# Substitutions in an antibody Fv against a Chloroflexota SRPBCC protein

The starting design was an antibody Fv set across the helices, strands and a loop of an SRPBCC domain-containing protein from a Chloroflexota bacterium. All structures here, and every gain, loss or tie, were computed rather than measured.

Target: MTTRTDGTPIRHVVRVEAPIDIVRTYFTDPKRIVEWWPTRATVDLRVGGELKFEFDQPDGRTDSARGTFVELARDRIVLTWGFDRDAALPPGSSRVEITLEADGRATVVRLEHRGLPETHRRSHDDGWAYFLSRLTSVARSNA

Starting design: VH: EVQLVESGGGLVQPKGSLKLSCAASGFTFSKYIMNWVRQAPGKGLEWVARIFLKSTGGVTYYADSVKDRFTISRDDSQSMLYLQMNNLKTEDTAMYYCVRYGFLYWGQGTSVTVSS VL: DIQMTQSPASLSASVGETVTITCRASGNIHKRLAWFQQKQGKSPQLLVYNADKLIDGVPSRFSGSGSGTQYSLKINSLQPEDFGSYYCQHYYLLPITFGGGTKLEIK

In silico complex, binder last:
């Protein structure tokens, strides 16, 4: 029996009608992060700094994700990612890479998620589609 | 056990003001996003306002029907949620519910009647 | 803003029958759809979230389904305790909106 980690990352591209500096705050500022992504967020915004995101579910459960910033540039943010109670995807076991590109008055957001076990690919692909659609709506409204 | 208990409802004249309270217990209040939802007599449910955590800036959001007239606020040290209602209109007449994020836990409601 | 259109507005059925209530969203809500039951004089109670996930303690005769803009709540083998009002709700984006409700009455 073989569990296989696919070398092909999950990729999403969305266009956000807001300037790059505004869009970047939705990945770095907890006040903005909670508008589209987790229910609660803490962020130590430095390379090597830890982030902790909590996702409250309607049934009363809370899913806790943790990560560490690997790269923090104006146009690129890289963080490790995993869930406290997920043996197949523990903290540090995967990597989220975000690239921002200015396009006139808008920003193109490219997201890649690497290191996901096969059992988690569809759920995370669906999850990113959902969350990134929220980001496009929320960031436009606040720009 | 999670409990949410609203108070402060009553009869008020149009253009008047009223402040609703919600006492929370059985959970760490400061860690939860909170909402107000209302229901006019014999009508459906309408979301009114949301307040995020103070630890992430305490951002507030409102339904268009109440924007600029209502203010949601929280006191985490006392586990209290508030709704300040100003410039009240007859269409604000409703049962007002305190609701925790996720919408699993609701209070029993407090009744507000706006009538001349 | 996303509006929820719920149908029917009222429904009469006998104990033991199966009923279906539907909700249509004016835009894709990515299965962030909840169903509530409200008994006369009581607060709403959450039954289903994420379109098809039952809250613990909700009888298995309740089931939710749907995706995109179209969603349904099905109640198999109606029991006397199932009558009351039902509401759908999206929680995809603010503002959160509810359907207009369905009053389920026992024939």
């Amino acid at each position: 029996m073989t569990t296989r980690t696919d070398g092909t990352p999950i990729r999403h591209v969305v266009r956000v009608e807001a300037p790059i500096d505004i869009v970047r705050t939705y990945f770095t500022d907890p006040k903005r992060i909670v508008e589209w992504w987790p229910t609660r967020a803490t962020v130590d915004l430095r390379v090597g700094g830890e982030l902790k995101f909590e996702f409250d579910q309607p049934d009363g459960r809370t899913d806790s994700a943790r990560g560490t910033f690997v790269e923090l540039a104006r146009d690129r943010i890289v963080l490790t990612w995993g869930f406290d109670r997920d043996a197949a995807l523990p903290p540090g076991s995967s990597r989220v890479e975000i690239t921002l590109e200015a396009d006139g008055r808008a920003t193109v957001v490219r997201l890649e998620h690497r290191g996901l076990p096969e059992t988690h690919r569809r759920s995370h692909d669906d999850g990113w589609a959902y969350f990134l659609s929220r980001l496009t709506s929320v960031a436009r409204s606040n720009a | 056990e999670v409990q949410l208990v609203e108070s402060g409802g009553g009869l008020v004249q149009p253009k008047g003001s009223l402040k609703l309270s919600c006492a929370a217990s059985g959970f760490t209040f400061s860690k939860y996003i909170m909402n107000w939802v209302r229901q006019a007599p014999g009508k459906g449910l309408e979301w009114v306002a949301r307040i995020f955590l103070k630890s992430t800036g305490g951002v507030t959001y409102y339904a268009d029907s109440v924007k600029d007239r209502f203010t949601i606020s929280r006191d985490d040290s006392q586990s209290m949620l508030y709704l300040q209602m100003n410039n009240l209109k007859t269409e604000d007449t409703a049962m007002y519910y305190c609701v925790r994020y996720g919408f699993l836990y609701w209070g029993q409601g407090t009744s507000v009647t706006v009538s001349s | 803003d996303i509006q929820m259109t719920q149908s029917p507005a009222s429904l009469s059925a006998s104990v033991g029958e199966t009923v279906t209530i539907t909700c249509r969203a004016s835009g894709n809500i990515h299965k962030r759809l909840a169903w509530f039951q409200q008994k006369q004089g009581k607060s709403p109670q959450l039954l289903v979230y994420n379109a098809d996930k039952l809250i613990d303690g909700v009888p298995s005769r309740f089931s939710g389904s749907g995706s995109g803009t179209q969603y349904s709540l099905k109640i198999n083998s109606l029991q006397p305790e199932d009558f009351g009002s039902y509401y759908c709700q999206h929680y995809y984006l603010l503002p959160i909106t509810f359907g207009g409700g369905t009053k389920l009455e026992i024939k």

Numbering is sequential along each chain. The heavy chain met target Val34 and Glu35 on a helix and Thr39, Arg40 and Asp56 on strands. The light chain lay against Tyr130, Ser133, Arg134 and Ser137 on another helix. Both chains touched the loop carrying Pro58 and Asp59. This design began as the current lead.

## Step 1: light tyrosine 49 to serine

Changing light tyrosine 49 to serine seemed to hurt predicted binding badly. This framework tyrosine had packed against target Pro58 and Asp59 and hydrogen-bonded to Asp59. The variant could not be placed reliably. Serine keeps a hydroxyl but probably lacked the reach and surface to hold the loop.

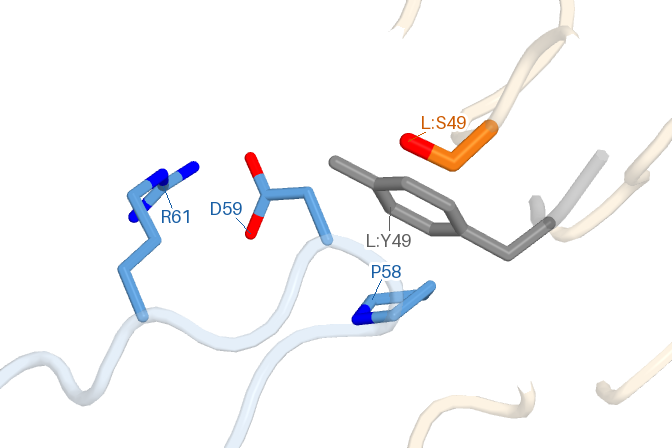
Light tyrosine 49 to serine near target Pro58, Asp59 and Arg61, with the old side chain gray, the new one orange and target residues blue. In every panel, a dashed line is a polar contact in that particular model; some don't hold up in repeat predictions, and the text doesn't count them.

## Step 2: heavy leucine 104 to isoleucine, light arginine 32 to leucine

Here heavy leucine 104 to isoleucine with light arginine 32 to leucine sharply lowered predicted binding. Leu104 in CDR-H3 had rested on target Asp59, and Arg32 in CDR-L1 on Tyr130. No dependable pose emerged, and either substitution could have been responsible.

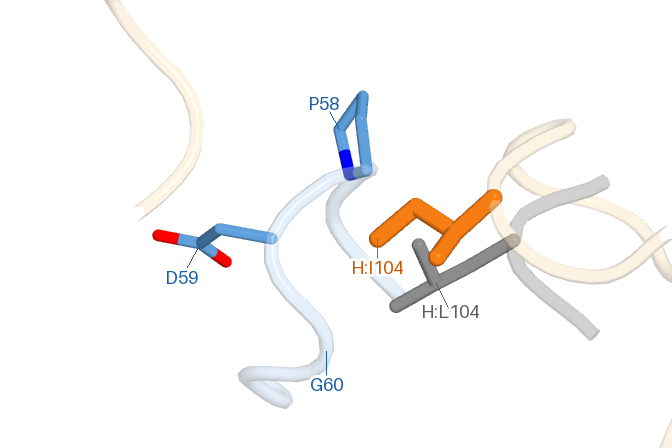
Heavy leucine 104 to isoleucine near target Pro58, Asp59 and Gly60.

## Step 3: light histidine 30 to lysine, light leucine 93 to arginine

The predicted outcome for light histidine 30 to lysine with light leucine 93 to arginine was a large loss. His30 in CDR-L1 had contacted target Tyr130, and Leu93 in CDR-L3 had contacted Arg134 and Ser137. Added positive charge near Arg134 may have been repulsive, but the pose was too uncertain to tell.

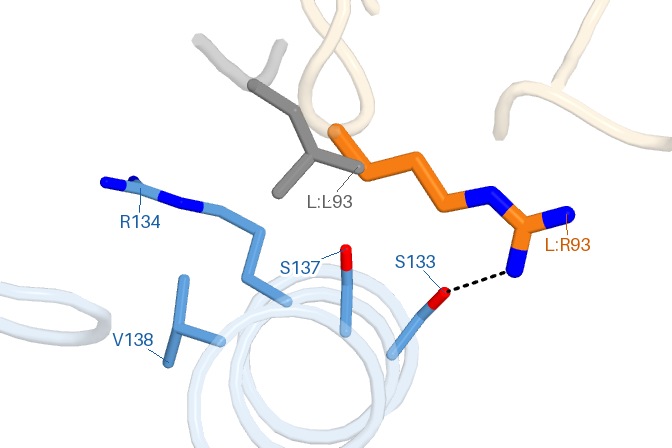
Light leucine 93 to arginine near target Ser133, Arg134, Ser137 and Val138.

## Step 4: heavy lysine 31 to arginine, heavy tyrosine 101 to lysine

Heavy lysine 31 to arginine with heavy tyrosine 101 to lysine was expected to strengthen the complex greatly, and became the current lead. Arg31 in CDR-H1 kept the backbone hydrogen bond to target Arg40, packed against it despite their like charges, and added a salt bridge to Glu54. In CDR-H3, Tyr101 had covered Thr39 and Asp56, whereas lysine only grazed Thr39. The contacts pointed to Arg31, though it was not tested alone.

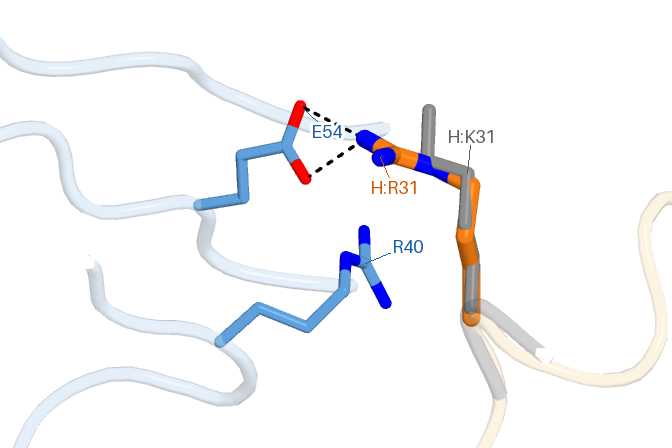
Heavy lysine 31 to arginine near target Arg40 and Glu54.

## Step 5: light histidine 30 to tyrosine

Light histidine 30 to tyrosine appeared to help predicted binding and was carried forward. Histidine had packed only on target Tyr130, while tyrosine also reached Ala129 and Ser133, and light Tyr92 gained packing on Ser133. The larger ring probably covered the helix better.

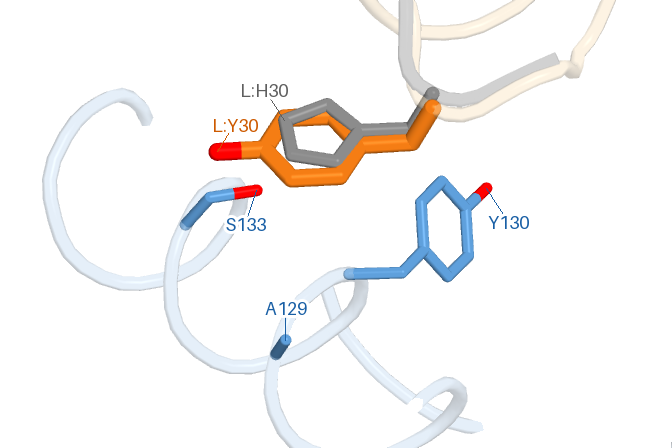
Light histidine 30 to tyrosine near target Ala129, Tyr130 and Ser133.

## Step 6: heavy leucine 53 to tryptophan, light tyrosine 30 to leucine

Here heavy leucine 53 to tryptophan with light tyrosine 30 to leucine cut predicted binding steeply. Leu53 in CDR-H2 had lain against target Arg40, and Tyr30 along the Tyr130 helix. No trustworthy placement resulted. Crowding by tryptophan and loss of the tyrosine ring were both plausible causes.

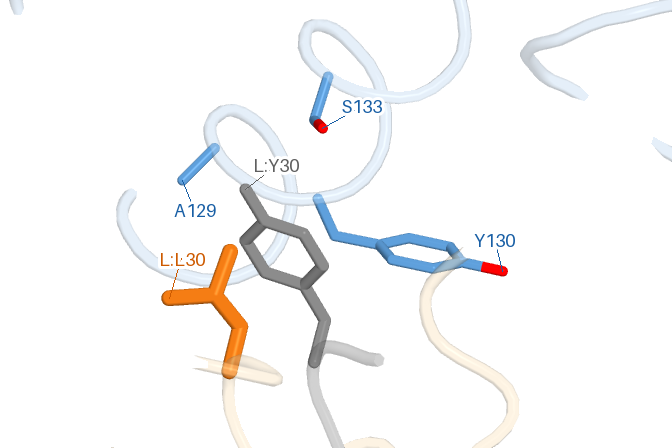
Light tyrosine 30 to leucine near target Ala129, Tyr130 and Ser133.

## Step 7: light arginine 32 to tyrosine, light tyrosine 91 to tryptophan

Against the current lead, light arginine 32 to tyrosine with light tyrosine 91 to tryptophan was a large predicted loss. Arg32 had packed on target Tyr130, while Tyr91 in CDR-L3 had brushed Pro58 and Tyr130. The variant's pose was unreliable. Two bulky rings may have overfilled this space.

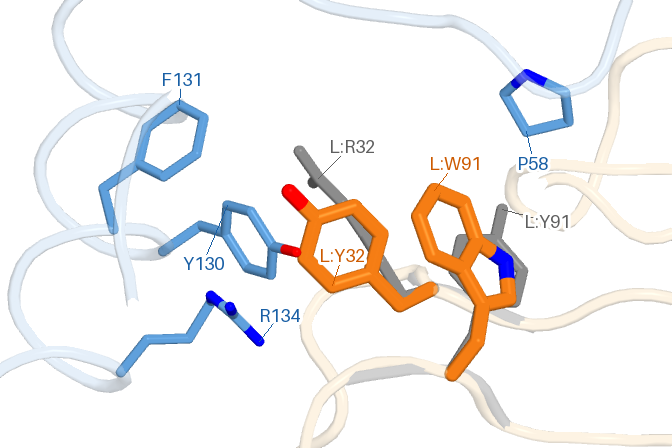
Light arginine 32 to tyrosine and tyrosine 91 to tryptophan, laid onto the earlier pose, near target Pro58, Tyr130, Phe131 and Arg134.

## Step 8: heavy glycine 57 to tyrosine, light tyrosine 92 to glutamine

Heavy glycine 57 to tyrosine with light tyrosine 92 to glutamine was expected to weaken the complex severely. Gly57 in CDR-H2 had only skimmed target Lys31. Tyr92 in CDR-L3 had packed on Tyr130, Ser133 and Arg134, hydrogen-bonding to Ser133 and, through backbone, to Arg134. No convincing pose remained. Losing that ring was a likely cause, though replacing glycine can also distort a loop.

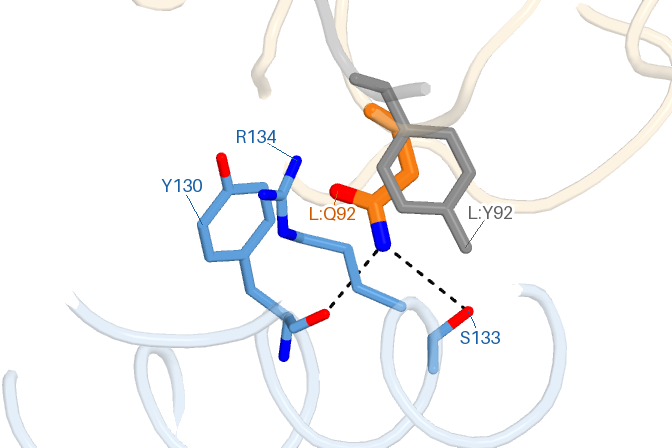
Light tyrosine 92 to glutamine near target Tyr130, Ser133 and Arg134.

## Step 9: heavy phenylalanine 52 to tyrosine

Heavy phenylalanine 52 to tyrosine seemed not to matter for predicted binding and was not kept. Packing on target Val34 faded to a slight touch at this CDR-H2 position, and heavy Thr56 lost its packing on Pro30. These contacts apparently contributed little.

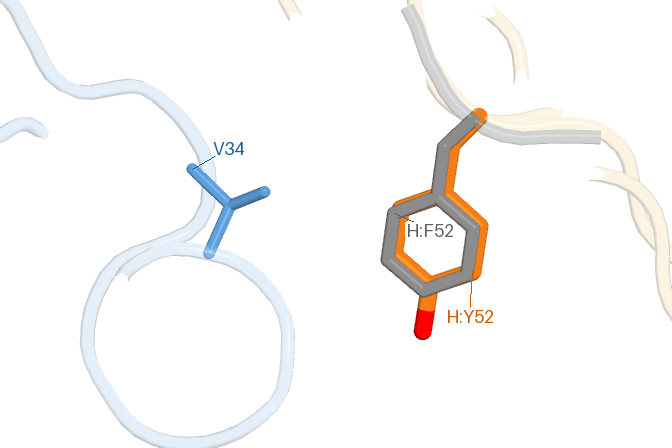
Heavy phenylalanine 52 to tyrosine near target Val34.

## Step 10: heavy arginine 31 to lysine, heavy leucine 53 to phenylalanine

Here heavy arginine 31 to lysine with heavy leucine 53 to phenylalanine lowered predicted binding greatly. Lysine kept the backbone bond to target Arg40 but lost the packing there and the Glu54 salt bridge. Phe53 added Thr39 to its Arg40 contact, and heavy Thr56 traded target Pro30 for Lys31. As in step 4, the result suggested that arginine's longer reach mattered, though Phe53 may have shared the blame.

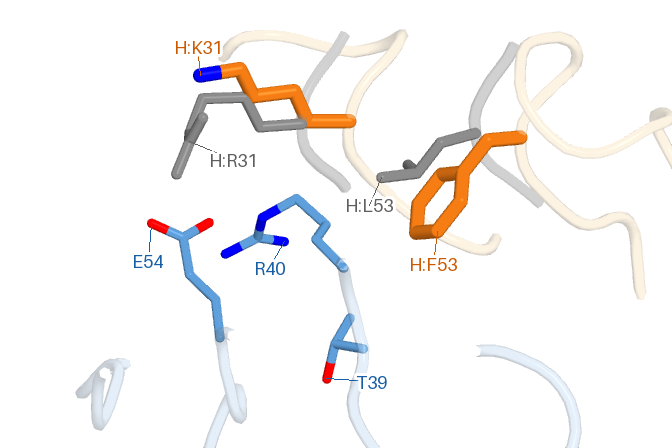
Heavy arginine 31 to lysine and leucine 53 to phenylalanine near target Thr39, Arg40 and Glu54.

## Step 11: heavy tyrosine 32 to arginine

The predicted outcome for heavy tyrosine 32 to arginine was a gain, making it the current lead. This CDR-H1 tyrosine had hardly met target Asp56, whereas arginine formed a salt bridge with it. The bridge evidently outweighed the nearby positive charge of Arg40 and the loss of heavy Phe52's packing on Val34.

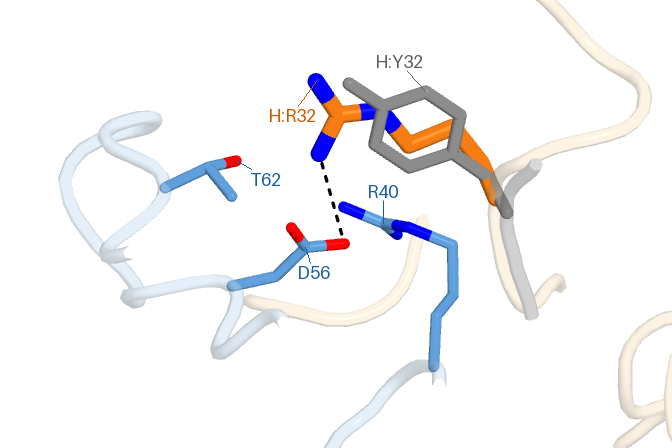
Heavy tyrosine 32 to arginine near target Arg40, Asp56 and Thr62.

## Step 12: heavy phenylalanine 52 to tyrosine, heavy leucine 104 to glutamine

Heavy phenylalanine 52 to tyrosine with heavy leucine 104 to glutamine was expected to weaken the complex. Before and after, position 52 just grazed target Val34, and position 104 grazed Pro58, Asp59 and Gly60. Light Tyr91, however, lost its packing on Pro58. Since Tyr52 had been neutral in an earlier lead, the polar glutamine was the likelier cause.

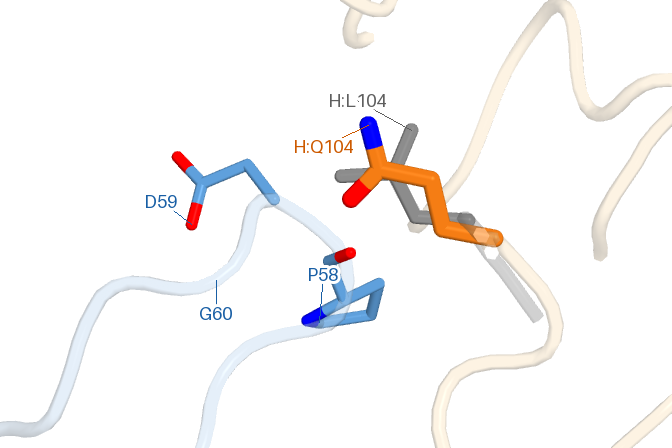
Heavy leucine 104 to glutamine near target Pro58, Asp59 and Gly60.

## Step 13: light aspartate 52 to asparagine

Light aspartate 52 to asparagine appeared to make little difference to predicted binding and was dropped. Neither residue at this CDR-L2 position made lasting target contact, although heavy Leu104 gained packing on Asp59.

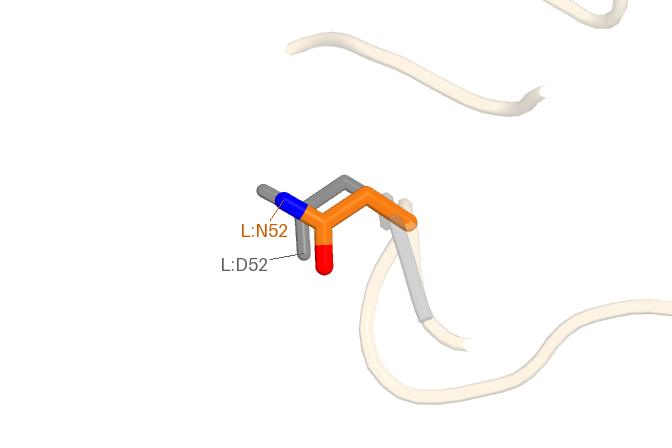
Light aspartate 52 to asparagine, with no target residue close enough to draw.

## Step 14: heavy phenylalanine 52 to leucine, heavy lysine 101 to tyrosine

Here heavy phenylalanine 52 to leucine with heavy lysine 101 to tyrosine raised predicted binding, and both were kept. Leu52 gave up a marginal touch on target Val34. Tyr101 restored packing on Thr39 and Asp56, and light Leu46 gained packing on Pro58. The returning ring probably helped, though its effect was not isolated.

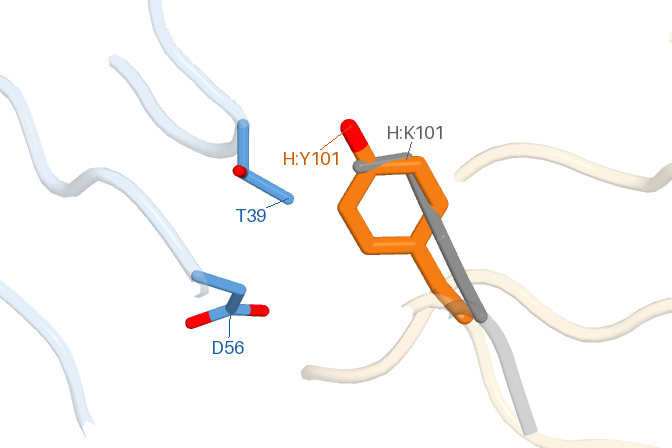
Heavy lysine 101 to tyrosine near target Thr39 and Asp56.

## Step 15: heavy leucine 104 to valine

Compared with the current lead, heavy leucine 104 to valine was a predicted loss. Leucine had packed on target Asp59, but valine only brushed Pro58, and light Leu46 lost its packing there. Valine was probably too short to support the loop.

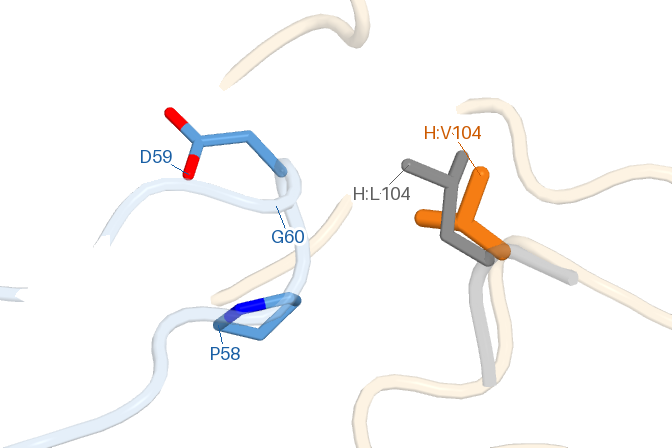
Heavy leucine 104 to valine near target Pro58, Asp59 and Gly60.

## Step 16: heavy arginine 32 to tryptophan, heavy leucine 104 to methionine

Heavy arginine 32 to tryptophan with heavy leucine 104 to methionine was expected to weaken the complex. Trp32 packed on target Asp56 but could not replace the salt bridge. Met104 kept the Asp59 contact, yet light Leu46 and Tyr91 both lost packing on Pro58. Either change could have contributed.

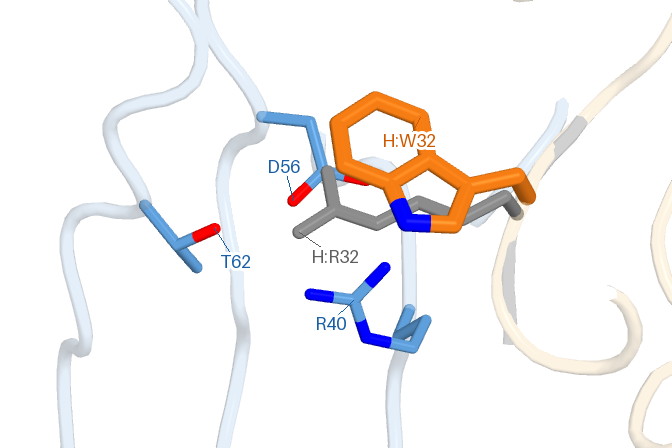
Heavy arginine 32 to tryptophan near target Arg40, Asp56 and Thr62.

## The final design

The best design came from step 14, with a confidently modelled interface and far better predicted binding than the start. It carried heavy Arg31, Arg32 and Leu52 and light Tyr30.

Final design: VH: EVQLVESGGGLVQPKGSLKLSCAASGFTFSRRIMNWVRQAPGKGLEWVARILLKSTGGVTYYADSVKDRFTISRDDSQSMLYLQMNNLKTEDTAMYYCVRYGFLYWGQGTSVTVSS VL: DIQMTQSPASLSASVGETVTITCRASGNIYKRLAWFQQKQGKSPQLLVYNADKLIDGVPSRFSGSGSGTQYSLKINSLQPEDFGSYYCQHYYLLPITFGGGTKLEIK

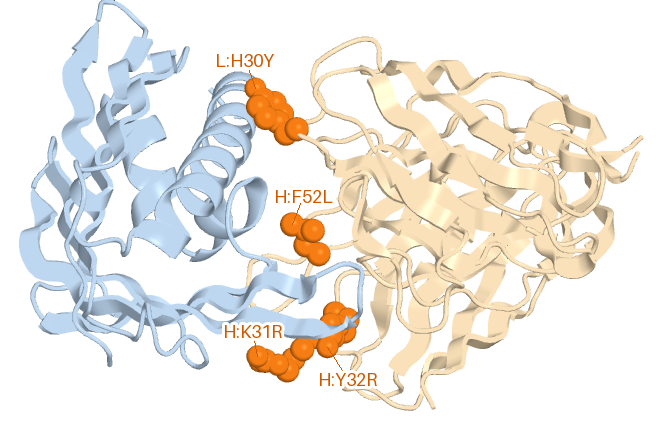
The final complex, with the target pale blue, the binder pale orange and side chains that differ from the start as orange spheres.

## What the target wanted from a binder

On the strands, the predictions favored arginines at heavy 31 and 32, pairing with target Glu54 and Asp56 despite nearby Arg40, and tyrosine at heavy 101 over Thr39 and Asp56. At the Pro58 and Asp59 loop, they favored light Tyr49 and a leucine at heavy 104. Along the Tyr130 helix, they favored tyrosine at light 30 and keeping light Arg32, Tyr92 and Leu93, though those three were changed only in pairs.

Heavy 52 and light 52 mattered little. The clearest changes to avoid were shortening light Tyr49 or heavy Leu104. Paired substitutions also argued, less firmly, against larger rings at heavy 53 or light 91 and added positive charge beside target Arg134.